A binder to this site on the DUF3459 domain-containing protein from Bacteroidota faces a mixed chemical problem. It must cover aromatic and aliphatic side chains that lie among charged residues and polar loop backbone, groups that are costly to strip of water without a new partner.

Target sequence: MHAPFAVFTQTMANGVPLIYSGQEEPVLRPLKFFDKDPMTFGKYERAKFYQTLLALRKRNPALAADASFRKVSVGDDRAVYAYVREKAGKKVLVILNLSNKEQTISVKEKALQGRPYNLFMYTNELLTTKPWKVEPWGYVVYEYGR

Starting minibinder, 77 residues: NFKKMKKKAKKFFKFLKKLLKDDKEAQKLIKKAEKLLAKGYSPISVANSGAFKALIAQAGNPPVPIKIMDEYQKIFN

Folding the sequences together gives this model.
């Protein structure tokens, strides 16, 4: 559940990095709660996860403060939170499973199909209407355009 | 603007407290996070702490996590 919240905050217009000081301050406690069963993070995987998000935010104009935001429906709207940010021909699609159950995802909007880059798989993937599953508290981030 | 963001954070905490009015433990955590606004911490960082605590409290209870994210986006984005 922690990872999808980090993806959410880092892909919003006013995203603020989660800050770790090694202290017991309440503001820093969210970093201590990043423990999720199938997405269990060791110390290095957690650092890489955050580095990937921060690098995306720094390089991609679709995540600029003035980039557009729109929700899209790609599954059960009671459990799946998905949105597109867009600016200057660049798009970022974020899909978050905000539930403790596996969720079926299908991207039916043709503009979001094709061969986007899957950020956390580090490769382009063919994305069609074919449904697939996202694990409990799972997340997917796709980058579009050049 | 710090003052504008502090107002937004206060609005978000009001939403969270109302949404989770029947969850005593969530109320305790949310109020603790809210007190950080008076200590001069970044309003968006404090709001993020509140949102995360609410998400943890409601992790097994869709669509409450969706409602939290929707309100956060409406207020801050």
């Amino acid at each position: 559940m922690h990872a999808p919240f980090a993806v959410f905050t880092q892909t919003m217009a006013n995203g603020v990095p989660l800050i770790y000081s090694g202290q017991e301050e309440p503001v820093l406690r969210p970093l201590k709660f990043f423990d999720k069963d199938p997405m269990t993070f060791g110390k290095y995987e957690r650092a890489k996860f955050y580095q990937t998000l921060l690098a995306l935010r720094k390089r991609n104009p679709a995540l600029a403060a003035d980039a557009s935001f729109r929700k899209v429906s790609v599954g059960d709207d009671r459990a799946v939170y998905a949105y597109v940010r867009e600016k200057a021909g660049k798009k970022v699609l974020v899909i978050l499973n905000l539930s403790n159950k596996e969720q079926t995802i299908s991207v039916k909007e043709k503009a979001l199909q094709g061969r986007p880059y899957n950020l956390f798989m580090y490769t382009n993937e063919l994305l069609t209407t074919k449904p697939w599953k996202v694990e409990p508290w799972g997340y997917v981030v796709y980058e579009y355009g050049r | 603007n710090f003052k504008k963001m502090k107002k937004k954070a206060k609005k978000f905490f009001k939403f969270l407290k109302k949404l989770l009015k029947d969850d005593k433990e969530a109320q305790k955590l949310i109020k603790k996070a809210e007190k950080l606004l008076a200590k001069g911490y970044s309003p968006i960082s404090v709001a993020n702490s509140g949102a995360f605590k609410a998400l943890i409290a409601q992790a097994g209870n869709p669509p409450v996590p969706i409602k939290i994210m929707d309100e956060y986006q409406k207020i801050f984005n």

Every structure here is computed, and every binding outcome is inferred from those models rather than measured. Each design edits the incumbent, the best binder so far, and its edits are carried forward only where stated. Residues belong to the binder unless assigned to the target.

## Design 1

L55I+P65A+Y72F changes residues on helices 3 and 4 that rest against target F5, L98 and F8, respectively. Predicted binding strength is far lower than for the incumbent. I55 and F72 keep their partners, but A65 loses target L98 and the binder shifts. That lost packing may contribute, although the edits are not separated.

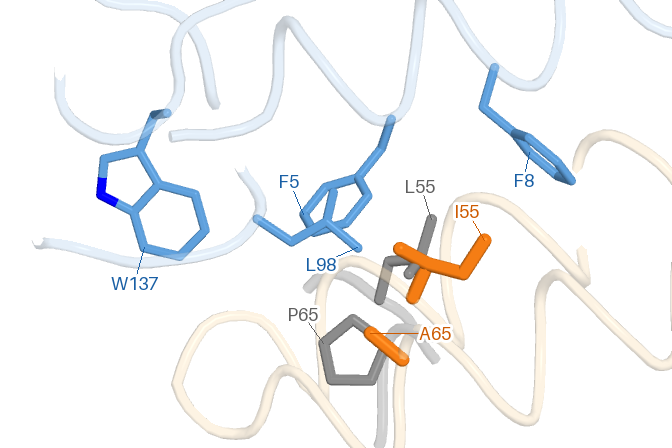
L55I and P65A near target F5, F8, L98 and W137, with old side chains gray, new ones orange and target residues blue. The close-ups each come from a single predicted structure, whose polar contacts are dashed; the text follows the consensus of the predictions, so the two can differ.

## Design 2

N48E+M69I+Y72E alters N48, which touches target F5; M69, which lies among target F5, F8, Y81 and L98; and Y72, which meets target F8. The combination pushes modelled binding sharply downward. No reliable placement emerges. Carboxylates beside aromatic rings and a branched replacement for the flexible methionine are all plausible liabilities.

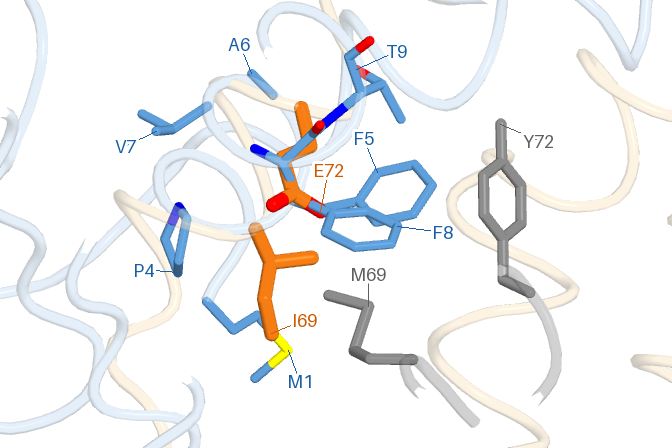
M69I and Y72E, laid onto the earlier pose, near target F5, F8 and T9.

## Design 3

In K32R+L36A+D70K, helix 2 residue K32 has no stable partner, L36 grazes target V27, and helix 4 residue D70 forms a salt bridge with target K71 and a hydrogen bond to target Y81. The prediction, in short: much worse binding. The complex cannot be modelled with confidence, perhaps because K70 turns attraction to the target lysine into repulsion.

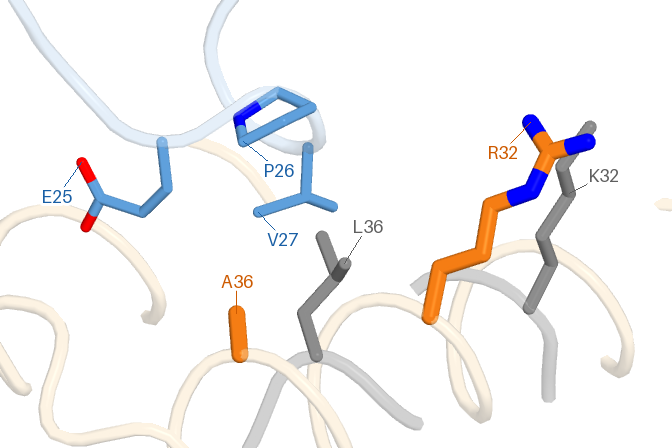
L36A and K32R with target E25, P26 and V27.

## Design 4

P63H+I66L+M69L edits helix 4, where P63 meets target R78, I66 spans target R78 through Y81, and M69 sits among the target's aromatic rings. Binding is predicted to be severely impaired. The binder finds no dependable orientation. Both leucines remain hydrophobic, so side-chain shape may matter here, though H63 could equally be responsible.

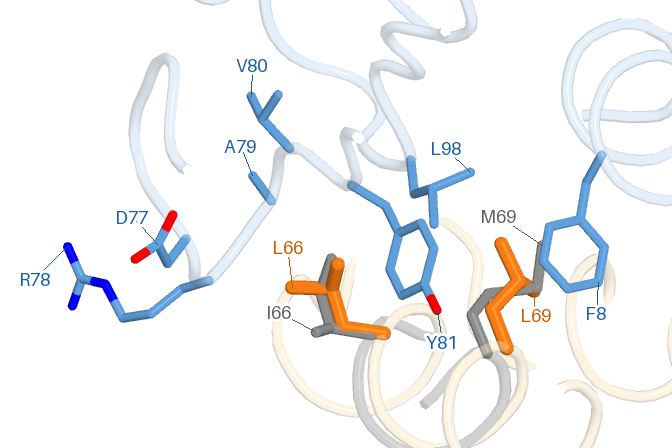
I66L and M69L with target F8, R78, Y81 and L98.

## Design 5

Y41W+G60S+P63Y replaces a loop tyrosine hydrogen-bonded to target E25, a loop glycine brushing target N100, and the proline against target R78. Computed binding strength falls far below the incumbent's. W41 trades its hydrogen bond for contact with target P26, while S60 and Y63 retain their neighbours. The P62 backbone also loses its bond to target R78, suggesting that new packing fails to repay lost polar interactions.

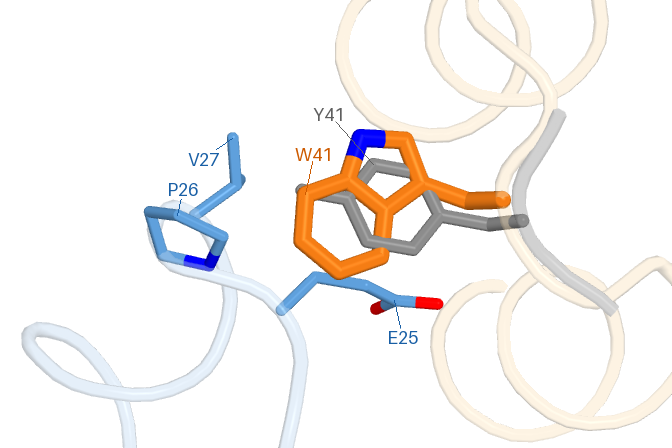
Y41W with target E25, P26 and V27.

## Design 6

L55M changes only the helix 3 leucine lying against target F5. The edit moves predicted binding downward. M55 still meets that ring, and N48 gains target V16, so the contacts do not explain the decline. The more flexible methionine may cost more to immobilize.

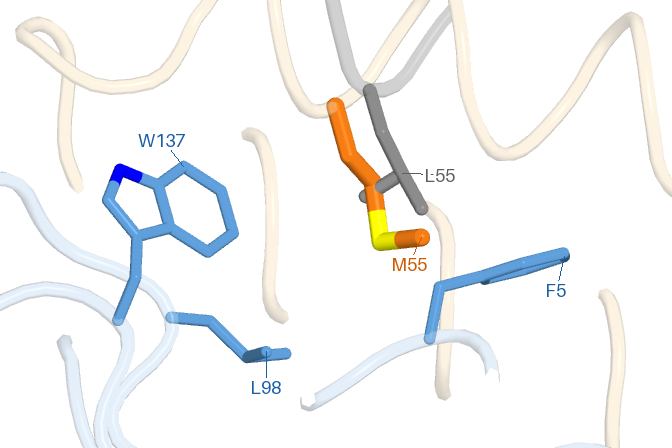
L55M with target F5, L98 and W137.

## Design 7

S49I replaces a helix 3 serine that scarcely reaches target P26. In brief, better binding is expected, and S49I is carried forward. I49 lies against target L31 and F34, probably burying nonpolar surface that serine could not cover. The binder also repositions: N48 leaves target F5, contacts target G15 and hydrogen-bonds to the backbone of target T9.

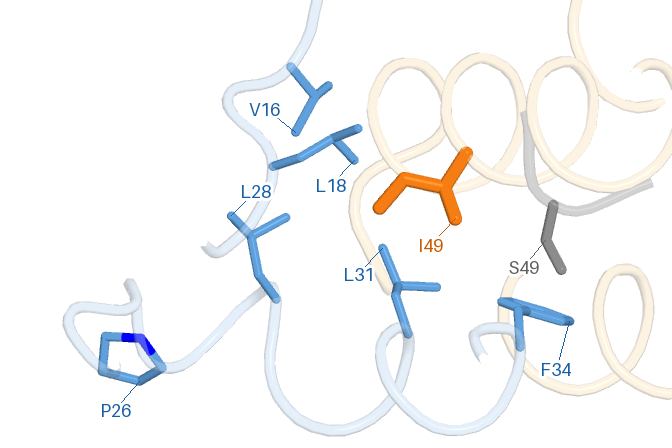
S49I with target P26, L31 and F34.

## Design 8

K53W replaces a helix 3 lysine with no persistent target contact. Modelled binding under this edit is impaired. W53 does reach target F33, so the contacts leave the loss unexplained; the lysine's charge or solvation may be worth more than an added ring.

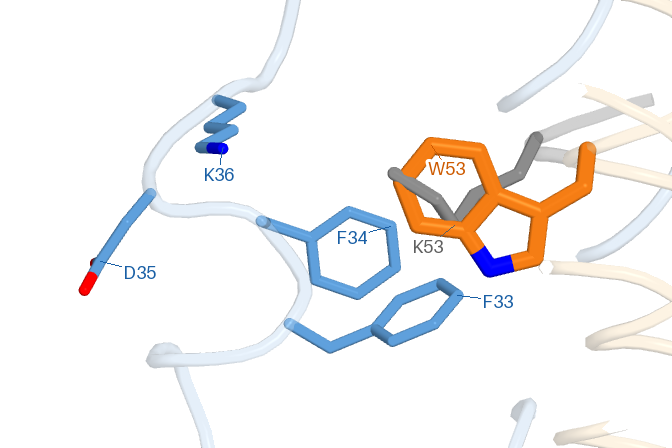
K53W with target F33, F34, D35 and K36.

## Design 9

I56A shortens a helix 3 residue that leans on target H2. Binding seems weaker than the incumbent's in the model. A56 touches target M1 and F33, while N48 returns to target F5 and gives up its bond to target T9. This rearrangement may matter more than side-chain size itself.

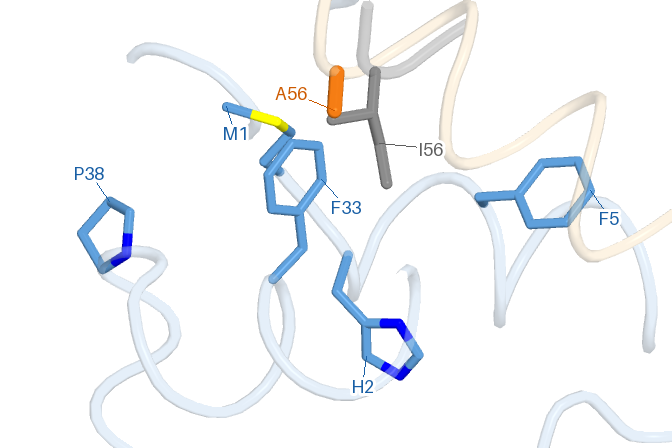
I56A with target M1, H2 and F33.

## Design 10

L36S+I49V+I66T alters L36, just touching target P30; I49, against target L31 and F34; and I66, against target R78 and Y81. Together the edits drive predicted binding steeply downward. In a shifted pose, S36 skims target E25 and V27, V49 moves to target V27, and T66 hydrogen-bonds to the backbone of target R78. That bond apparently cannot offset losing the I49 packing and the N48 hydrogen bond.

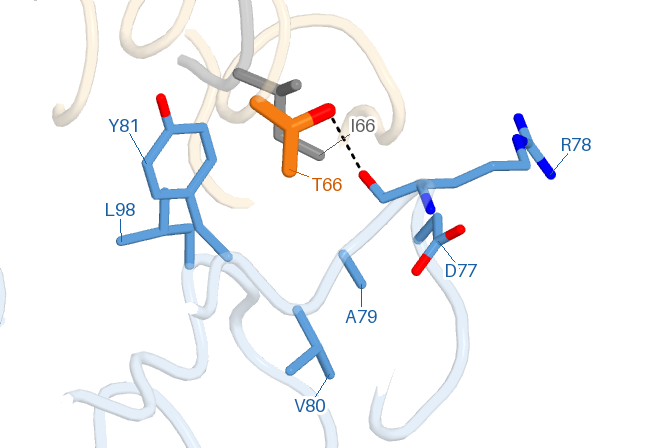
I66T with target R78, A79 and Y81.

## Design 11

N48Q+I56E+A59K changes the asparagine bonded to target T9, the isoleucine beside target H2, and a loop alanine against target F5 and W137. The computed verdict: much worse binding. The binder moves, Q48 touches target T9 without the hydrogen bond, and E56 and K59 make only glancing contacts. Longer or charged side chains may fit this closely packed region poorly.

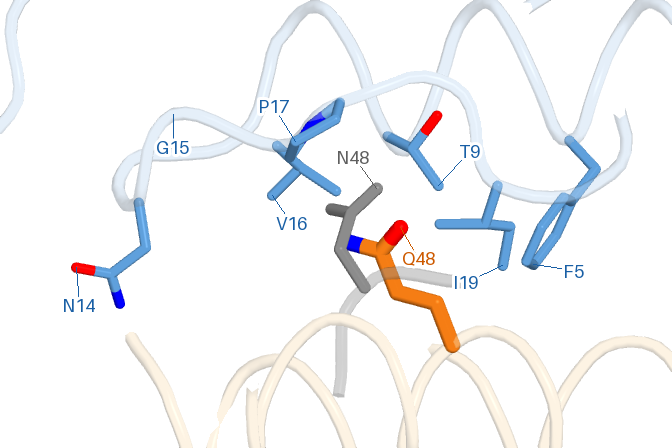
N48Q with target T9, N14, G15 and V16.

## Design 12

L55V+A59V+Y72H edits residues covering target F5 and F8 (L55), F5 and W137 (A59), and F8 and M12 (Y72). Binding is expected to be greatly impaired. No trustworthy pose is available, so new contacts are unknown. Reshaping so much of the cover over the aromatic patch plausibly spoils the fit.

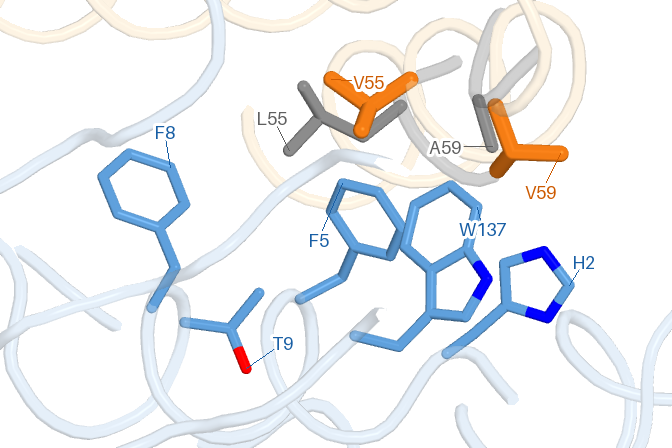
A59V and L55V with target F5, F8 and W137.

## Design 13

K53L revisits the helix 3 lysine, still without a regular partner. Predicted binding strength is far below that of the incumbent. L53 meets target L31, while N48 loses its hold on target T9 and G15. As with tryptophan, a hydrophobic contact here brings no benefit, suggesting that this position prefers a polar or positive side chain.

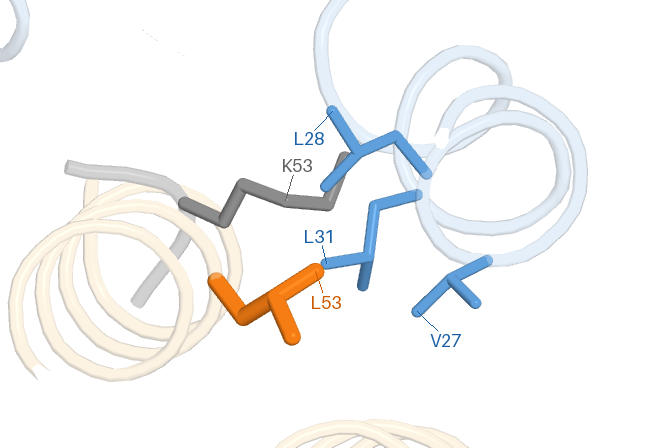
K53L with target V27, L28 and L31, the old binder laid onto the new pose.

## Design 14

L36H+N48K+L55V changes L36, marginally near target P30; N48, engaged with target T9, G15 and V16; and L55, over target F5 and F8. Overall, this pushes computed binding downward. The pose changes, leaving H36 unengaged, K48 touching only target V16, and V55 against target F5 and W137. Losing the asparagine's bond to the target backbone is one likely cost.

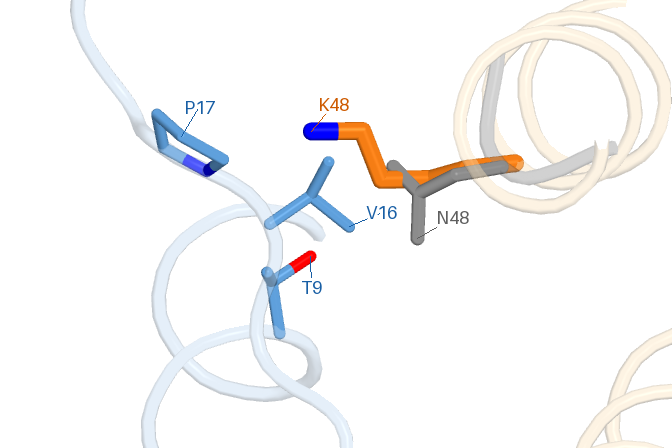
N48K with target T9, V16 and P17, the old binder laid onto the new pose.

## Design 15

G50L+F52Y+P62I alters F52, which lies against target F5, A6 and T9, along with G50 and P62, which lack lasting contacts. The prediction, in short: better binding, so all three edits join the incumbent. Y52 adds target L18, I62 reaches target A79 and S99, and L50 remains unengaged. Broader packing may help, as may replacing a flexible glycine within helix 3, but no edit is isolated.

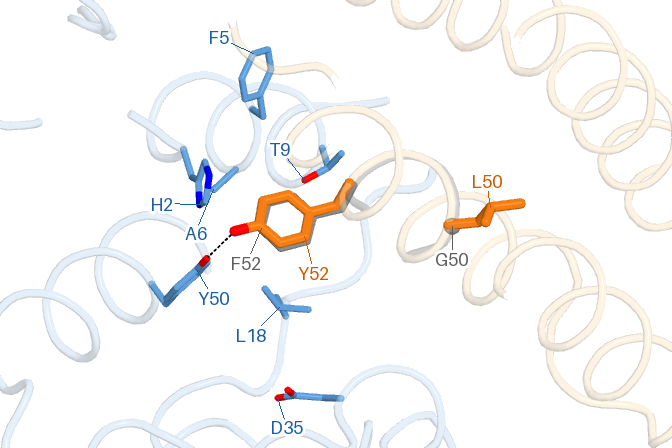
F52Y and G50L with target F5, A6, T9 and L18.

## Design 16

I56S places a small polar residue where isoleucine contacts target H2 and F5. Predicted binding is essentially preserved, and the incumbent stays. S56 keeps target H2, and I49 gains target V16. Unlike I56A on the earlier incumbent, this suggests that bulk here is dispensable in the present setting.

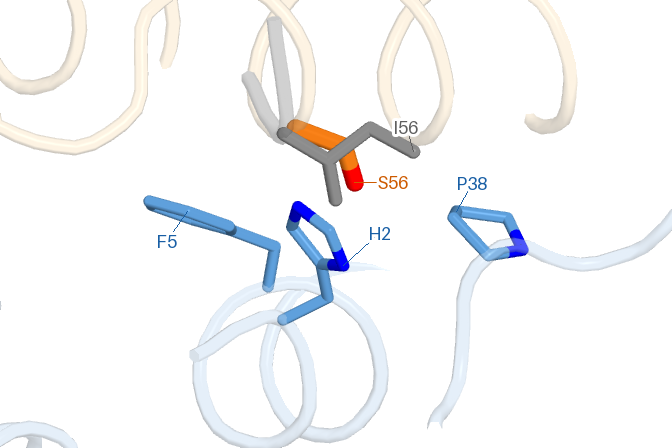
I56S with target H2, F5 and P38.

## Design 17

K53M+L55K+D70N changes K53, now hydrogen-bonded to the backbone of target F34; L55, over target F5 and F8; and D70, paired with target K71 and Y81. Modelled binding strength is far lower than for the incumbent. The binder has no convincing placement. Each edit carries a plausible penalty: a lost hydrogen-bond donor, a charge against aromatic rings, or a lost salt bridge.

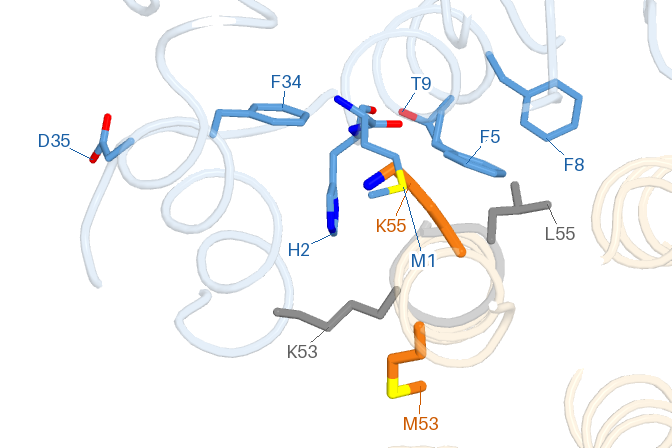
L55K and K53M with target F5, F8 and F34.

## Design 18

L36A+I66G+F76L trims side chains that meet target F33 and F34 (L36), R78 and Y81 (I66), and N14 (F76). The set sends expected binding sharply downward. A36 disengages, G66 only grazes target Y81 and L98, and L76 turns to target M12; N48 also loses target T9. Reduced burial and a helix-destabilizing glycine are likely contributors.

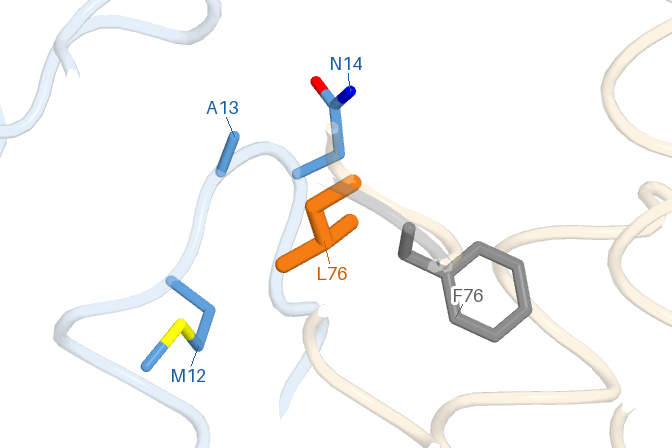
F76L with target M12, A13 and N14.

## Design 19

I44A+I56S+P65V edits residues touching target N14 (I44), H2 and F5 (I56), and F5 (P65). The computed verdict: better binding, and all three edits are kept. The backbones of A44 and S56 hydrogen-bond to target N14 and H2, respectively, and V65 adds target L98. Because I56S alone is neutral, the gain probably involves the other edits, perhaps through a closer approach of helix 3 and fuller packing by helix 4.

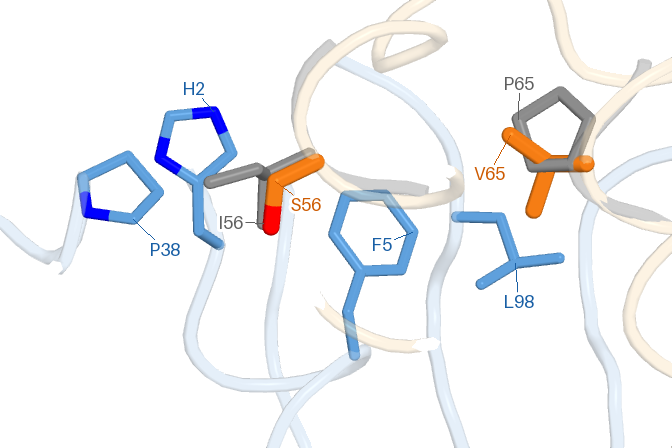
I56S and P65V with target H2, F5, P38 and L98.

## The resulting binder

Design 19 is the best overall and is predicted to bind far better than the start. It carries I44A+S49I+G50L+F52Y+I56S+P62I+P65V, and its interface is modelled with confidence.

Final sequence: NFKKMKKKAKKFFKFLKKLLKDDKEAQKLIKKAEKLLAKGYSPASVANILAYKALSAQAGNIPVVIKIMDEYQKIFN

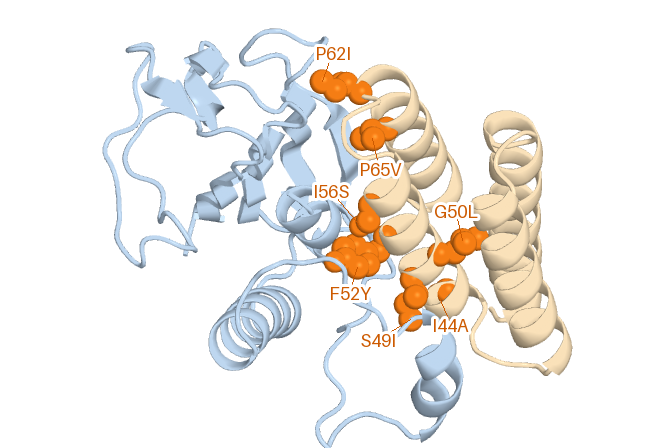
The final complex, with the target pale blue, the binder pale orange and side chains that differ from the start as orange spheres.

## What the target wants

The predictions favor a closely fitted hydrophobic face on helices 3 and 4 and their connecting loop. L55, A59, V65, I66, M69 and Y72 cover target F5, F8, Y81, L98 and W137, with I62 extending the edge. Isoleucine at 49, the only improvement isolated as a single edit, engages target V16, L18, L31 and F34. Tyrosine at 52 combines broad packing with a hydrogen bond to target D37.

Around this core, the models favor specific polar partners: asparagine at 48 for the backbone of target T9, N14 and V16, lysine at 53 for the backbone of target F34 and K36, and aspartate at 70 for target K71 and Y81. Small residues suit positions 44 and 56 in the final context.

The predictions disfavor hydrophobic replacements for K53 and methionine at 55. With less certainty, since the edits come in groups, they also argue against charges over the aromatic patch, shrinking L36 or I66, and replacing N48, M69 or D70.